Nanobody variants against a class I SAM-dependent methyltransferase

Target sequence: MAFTESDVYNNEAFFKQYMKRRYRENSPNESIEKPAFFQLIGDVKGKKILDLGCGDAKFGEELLEKDCHSYTGIEGSELMYENAKKQLENQNGTVHFLNLKDYTYPPATFDLVTSRLALHYIEHLDTIFQNVFQTLKTNGTFTFSVQHPVITSSFESLQTSDKRTSWLVDDYFKLGKRVEPWIDQEVIKYHRTTEEYFTLLQQAGFTITSLKEATPNPAYFQNEEEYKRRLRIPLFLLFSCTK

Starting nanobody, numbered sequentially along the chain: QVQLVESGGGLVQAGDSLRLSCAASGRPVSTGGIGWFRQALGKEREFVAVIIGDQGIIYYTDSVKGRFTISRDNAKNTVYLQMNSLKPEDTAVYYCARLLLYIGDSRLNPLFYGYWGQGTQVTVSS

The two are predicted to dock like this:
């Protein structure tokens, strides 16, 4: 007997589509966010790395190929966790199927903590920042990317379904929950202003060393029209900070 | 093929104990999240307990805490729910399911689970 109520029966299909959107191979994540992120983290040789929201750990494999000392990933999607485990097989990398709040952050252990496009799903980011501060060694670095506050302020622009040349910014100073419409489901994200991210990092004790909005670089685009379109709306916000 | 099959339900008296089994195939129980839910007649399916990940993190709903124990046997690829000091309000169909996405409070919400078993009836008479 199948478990057939439409919302419960479709959960596996929903989560496959959710992960597909989050981890699209041919996306601005690859052409805009990733190059900016690598530029910020710099040389990883010999570093112990914790990656929050690691997905399938393709990023972790790249860090290991760049001779980091070790890689630990935390991932809440069971499908992505299984892919990550296979990805890191026989390497000095581990992943855990966990909520970020349930990880036991060992004190003064990591040289670098990373989080790519994951923290805008987190309701209580102040707690996560405090945990990251404690788990970093002295002079350790924390680098993360989020969907830009311009985008998370309002998802109403997604309803046009047309190729967008502008984005509606609304309720920008109203912090908190946003519901992103998605086919026949909803995704919850937490809107924060750029200032709120900055303030939370300072309150956790960090020194903020860089803030990037990931200006598109034409070298990472095969299509000049796509490059020009991506100059119009900021998609990502990145921070790098030290303990 | 990922499948979960519950067993061990039955009719018992209040105060008795019962052990439910959730036998898994296709994927190990040692690395994922396996949760128990129950559905009493005319009510919504509600969270009971879950064991998550290689570190074996465990949560219980308040009404069963101290009476129920979730555990797993990795060699048999099986998750157990030991139910002690059973009460008439524990009467329900018990289901196990695999946690697909662990964010926020998703462990409490059946919408974040899949691969549901067929269920096993537990009836506690006074």
């Amino acid at each position: 007997m199948a478990f057939t109520e439409s919302d419960v029966y479709n959960n596996e299909a929903f989560f496959k589509q959710y992960m597909k959107r989050r981890y699209r191979e041919n996306s601005p994540n690859e052409s805009i966010e990733k190059p900016a992120f690598f530029q910020l983290i710099g040389d990883v040789k010999g570093k112990k790395i914790l990656d929050l929201g690691c997905g399938d750990a393709k990023f972790g494999e790249e860090l290991l190929e760049k001779d980091c000392h070790s890689y630990t990933g935390i991932e809440g999607s069971e499908l992505m966790y299984e892919n990550a485990k296979k990805q890191l097989e026989n390497q000095n990398g581990t992943v855990h199927f966990l909520n970020l709040k349930d990880y036991t952050y060992p004190p003064a252990t990591f040289d670098l903590v990373t989080s790519r496009l994951a923290l805008h799903y987190i309701e209580h980011l102040d707690t996560i920042f405090q945990n990251v501060f404690q788990t970093l060694k002295t002079n350790g670095t924390f680098t993360f990317s989020v969907q830009h506050p311009v985008i998370t302020s309002s998802f109403e622009s997604l309803q046009t379904s047309d190729k967008r040349t502008s984005w509606l910014v609304d309720d920008y100073f109203k912090l908190g929950k946003r519901v992103e419409p998605w086919i026949d489901q909803e995704v919850i994200k937490y809107h924060r202003t750029t200032e709120e991210y900055f303030t939370l990092l300072q309150q956790a004790g960090f020194t903020i060393t860089s803030l990037k909005e990931a200006t598109p670089n034409p070298a990472y685009f095969q299509n000049e029209e796509e490059y020009k379109r991506r100059l119009r709306i900021p998609l990502f916000l990145l921070f790098s900070c030290t303990k | 093929q990922v499948q979960l099959v519950e067993s061990g339900g039955g009719l018992v008296q209040a105060g008795d104990s019962l052990r439910l089994s959730c036998a898994a195939s296709g994927r190990p129980v040692s690395t994922g999240g396996i949760g128990w839910f129950r559905q009493a007649l005319g009510k919504e399916r509600e969270f009971v307990a879950v064991i998550i990940g290689d570190q074996g993190i465990i949560y219980y709903t308040d009404s069963v805490k101290g009476r129920f124990t979730i555990s797993r046997d990795n060699a048999k690829n099986t998750v157990y729910l030991q139910m002690n000091s059973l009460k008439p309000e524990d009467t329900a169909v018990y289901y196990c399911a695999r946690l697909l996405l662990y964010i926020g409070d998703s462990r409490l919400n059946p919408l974040f689970y899949g691969y549901w078993g067929q269920g096993t009836q537990v009836t506690v008479s006074s």

All structures and binding outcomes described here were computed, and none rests on an affinity measurement.

1. The I52L substitution in CDR2 gave weaker predicted binding than the starting design. I52 had rested against target F97, whereas leucine made no consistent contact with the target. The two side chains are equally large and nonpolar, which suggests that isoleucine's branching near the backbone positioned it better against the ring. The starting design remained the current lead.

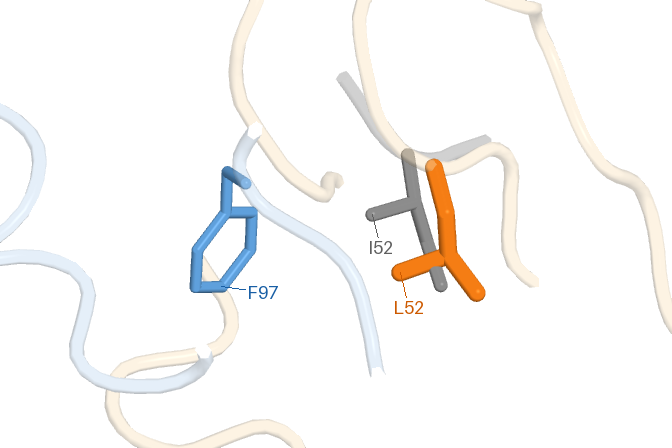
I52L near target F97, with the old side chain in gray, the new one in orange and target residues in blue. The close-ups each come from a single predicted structure, whose polar contacts are dashed; some don't hold up in repeat predictions, and the text doesn't count them.

2. With T31G in CDR1, predicted binding was stronger. T31 had lain against target Y81 and hydrogen-bonded to target K85; glycine replaced these contacts with a backbone hydrogen bond to Y81. The salt bridge from binder R98 to target E78 was also lost. These changes do not readily explain the gain, although removing the side chain may have let the loop settle more comfortably beside the target helix. This variant became the current lead.

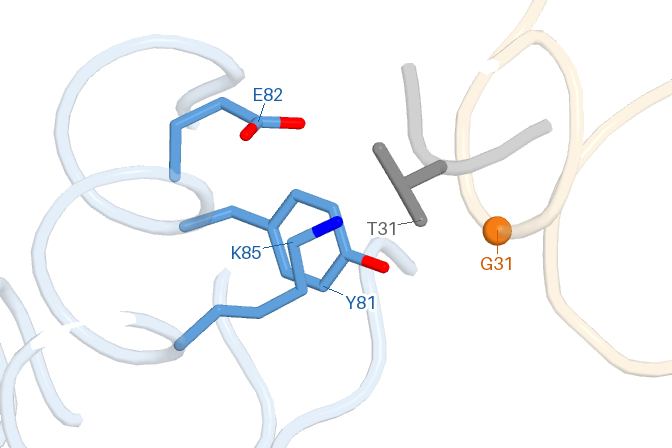
T31G with target Y81, E82 and K85.

3. L99N in CDR3 made predicted binding much weaker. Leucine had provided a nonpolar contact with target F97, but asparagine only grazed F97 and E78. A polar amide is probably a poor partner for this aromatic surface. Binder Y59 gained a hydrogen bond to target K101 and the R98 salt bridge to target E78 returned, yet these did not compensate, and L99 was kept.

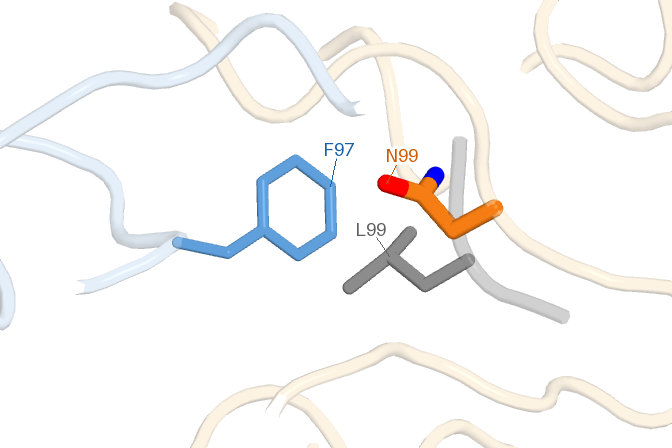
L99N beside target F97.

4. Predicted binding was also much weaker for L99W. Where leucine had met target F97, tryptophan left the model without a reliable binding arrangement, so no new contacts could be assigned. The indole may have been too bulky for the space. The current lead was unchanged.

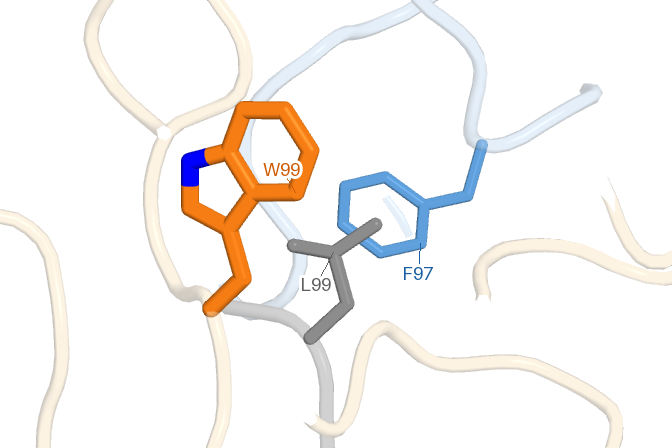
L99W beside target F97.

5. Y102T, in CDR3, strengthened predicted binding. Threonine preserved the main-chain hydrogen bond to target G76 and the contacts with target F97, L98 and N99, and also nestled against G76. The tyrosine's contact and hydrogen bond with target D102 disappeared, while binder Y59 came to lie against D102 and binder D54 against target H96. A smaller side chain plausibly allowed these CDR2 residues to approach more closely. Y102T joined T31G in the current lead.

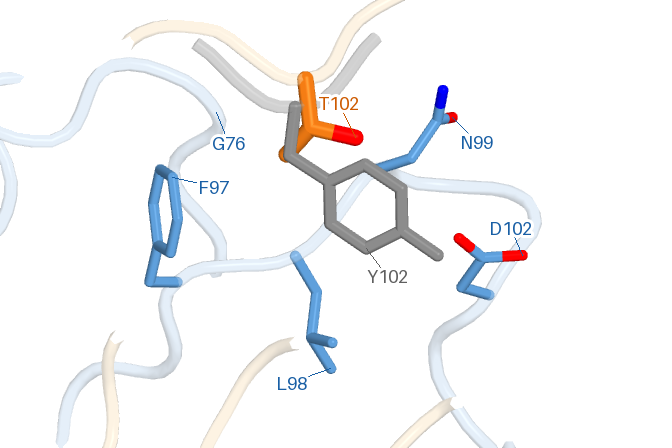
Binder Y102T among target G76, F97, L98, N99 and D102.

6. Shortening the same residue further, with T102A, left predicted binding essentially unchanged. Alanine no longer fitted snugly against target G76, but it retained the main-chain bond to that residue and still touched target F97, L98 and N99. The earlier gain therefore seemed to come from small size, with little need for threonine's hydroxyl. T102 stayed in the current lead.

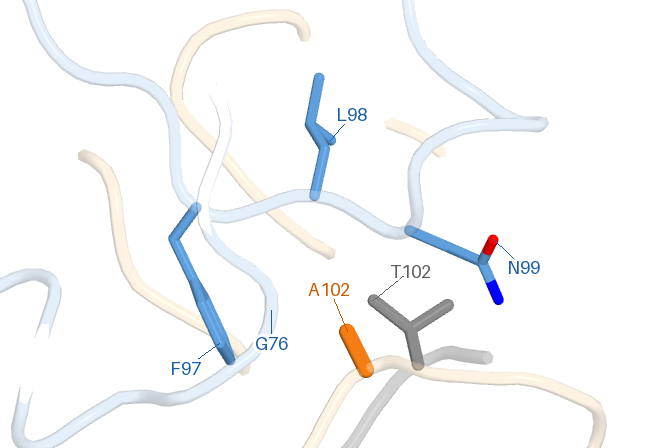
Binder T102A among target G76, F97, L98 and N99.

7. The CDR3 variant L111Y showed about the same predicted binding as the current lead. Leucine had only brushed target T4, whereas tyrosine lay against target F3 and N11, and binder L100 gained contact with target E12. The added contacts brought no evident benefit, and the substitution was not adopted.

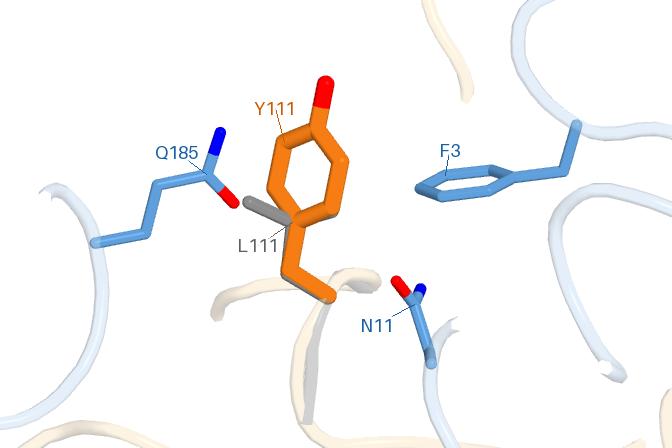
L111Y with target F3, N11 and Q185, the old binder superposed on the new pose.

8. For Y113H, also in CDR3, predicted binding was much weaker. Y113 had no persistent target contact in the current lead, yet the histidine variant could not be placed on the target with confidence. Direct contacts do not account for this result; the tyrosine may have supported the conformation of CDR3. Y113 was retained.

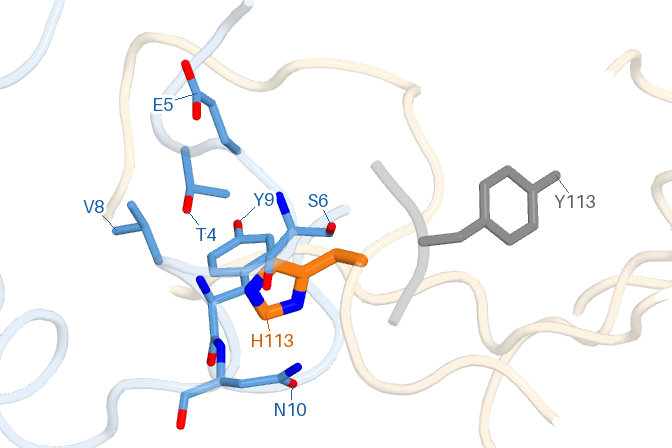
Y113H, superposed on the earlier design's pose, near target T4, E5, S6, V8, Y9 and N10.

9. P110Q in CDR3 made little difference to predicted binding. Proline had formed no lasting contact with the target in the current lead, and glutamine reached target N11 only marginally. The rigidity of the proline ring appeared dispensable, but glutamine offered no advantage and was not carried forward.

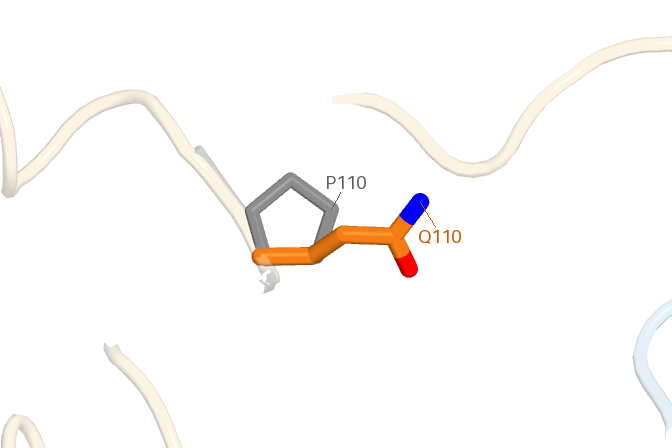
P110Q, with the old binder superposed on the new pose and no target residue near enough to draw.

10. Predicted binding was similarly unaffected by P110H. Like proline, histidine did not consistently engage the target. Together with the glutamine variant, this suggested a tolerant position at the margin of the interface. The current lead kept P110.

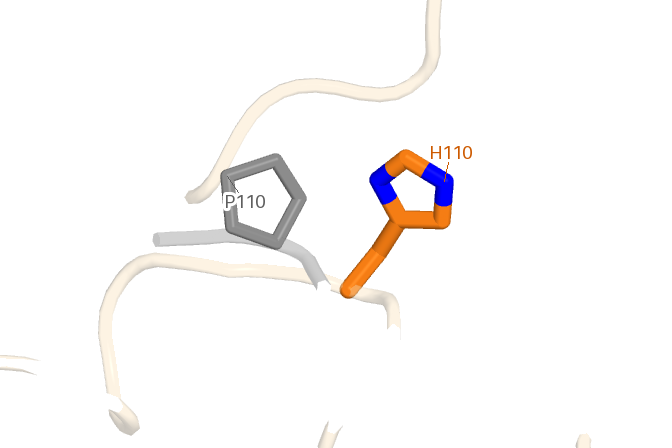
P110H, with no target residue near enough to draw.

11. L99F weakened predicted binding. Phenylalanine made only glancing contact with target F97 and E78, in place of leucine's firm contact with F97, and binder I103 lost its contact with target I122. The decline was smaller than with asparagine or tryptophan, but nonpolar character alone was evidently insufficient. Taken together, the variants suggested that this site suits a medium-sized aliphatic side chain, and L99 was again retained.

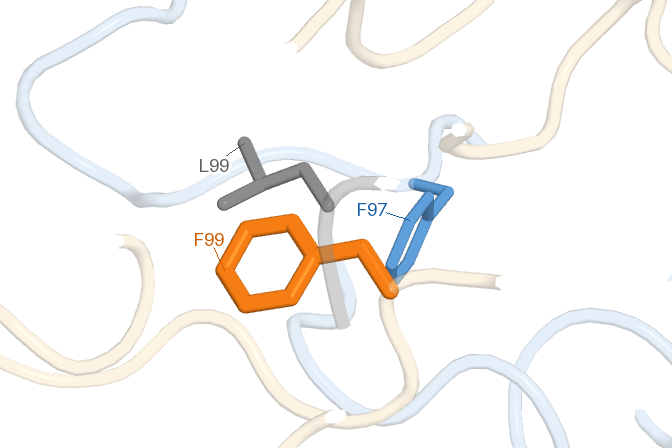
L99F beside target F97.

12. In CDR2, Y59L led to weaker predicted binding. Tyrosine had both lain against and hydrogen-bonded to target D102. Leucine, which is shorter and has no hydroxyl to offer a carboxylate, made no sustained target contact, a likely cause of the decline. Binder R107 formed a new salt bridge with target D102, but the contact between binder I103 and target I122 was lost. Y59 was kept.

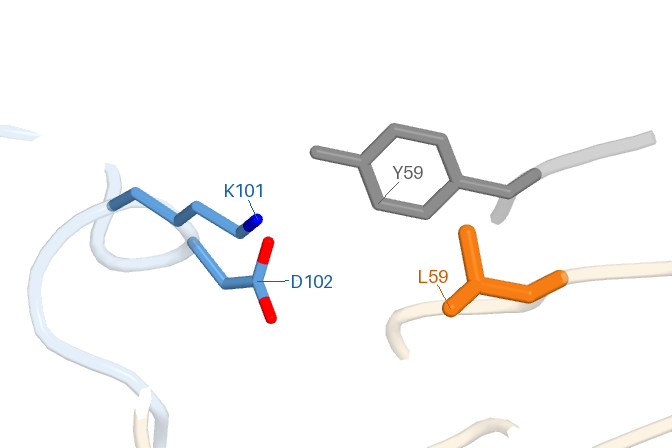
Y59L near target K101 and D102.

13. With R27K in CDR1, predicted binding stayed about level. Lysine maintained the salt bridge to target E78 and the contact with target E82, although it lacked arginine's close packing against E78. Either positive side chain appeared adequate for this acidic patch. R27 remained in the current lead.

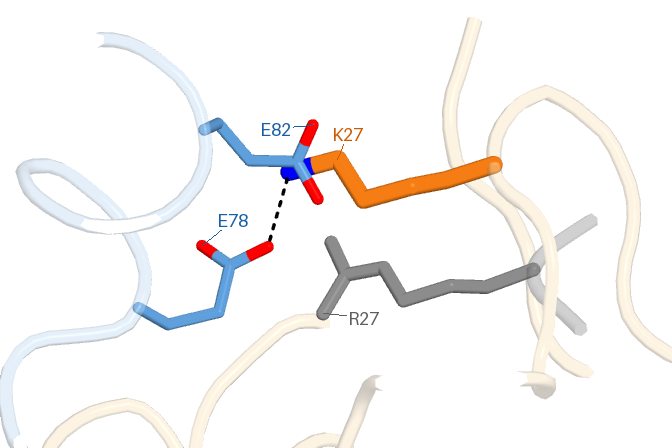
R27K near target E78 and E82.

14. The CDR3 substitution G104N gave stronger predicted binding. Glycine had contributed only a backbone hydrogen bond to target N99. Asparagine kept that bond, added hydrogen bonds to the backbone of target Y121 and E123, and rested against E123. Its amide, which can both donate and accept hydrogen bonds, probably suited the exposed main chain of this target loop. The variant became the current lead.

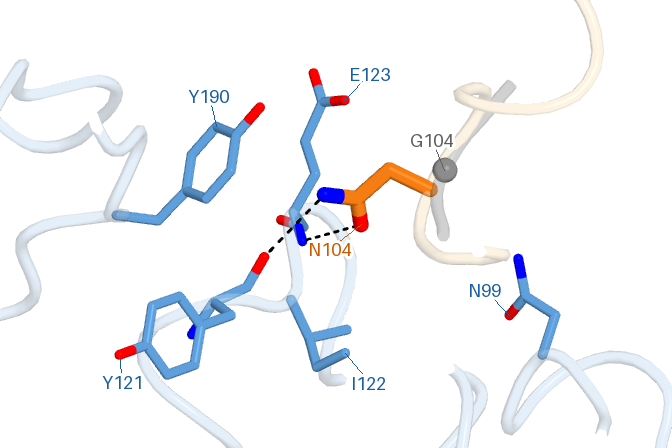
G104N with target N99, Y121, I122, E123 and Y190.

The best design overall combined T31G, Y102T and G104N. Its predicted binding was much stronger than that of the starting nanobody, and its interface was modelled with confidence.

Final sequence: QVQLVESGGGLVQAGDSLRLSCAASGRPVSGGGIGWFRQALGKEREFVAVIIGDQGIIYYTDSVKGRFTISRDNAKNTVYLQMNSLKPEDTAVYYCARLLLTINDSRLNPLFYGYWGQGTQVTVSS

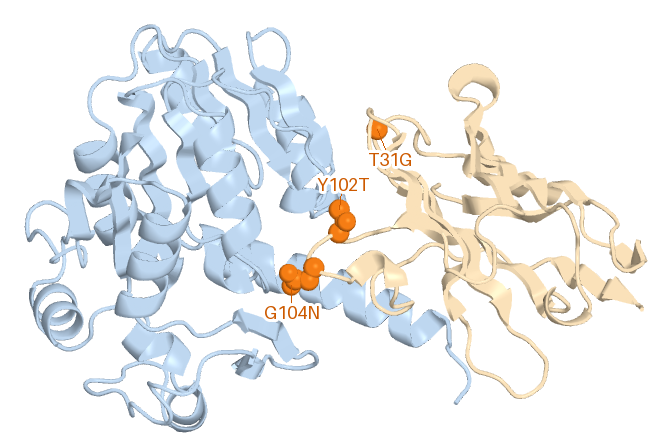
The final complex, with the target in pale blue, the binder in pale orange and side chains that differ from the start as orange spheres.

For this target, the predictions favored an interface built around CDR3 and supported by CDR2. Target F97 was best met by the aliphatic side chains of binder I52 and L99, and target D102 by the ring and hydroxyl of binder Y59. Binder position 102 favored a small residue, threonine or alanine, with its main chain bonded to target G76. At binder position 104, asparagine reached the backbone of target Y121 and E123. Glycine was preferred to threonine at position 31, and either arginine or lysine at position 27 paired with target E78. Binder L100 and L101 covered target F15 and binder I103 met target Y121 and I122, although these positions were not varied.

The predictions argued against polar or aromatic residues at binder position 99, leucine at 52 or 59, and histidine at 113, even though Y113 lacked stable target contact. The substitutions tried at 110 and 111 were tolerated but offered no predicted gain.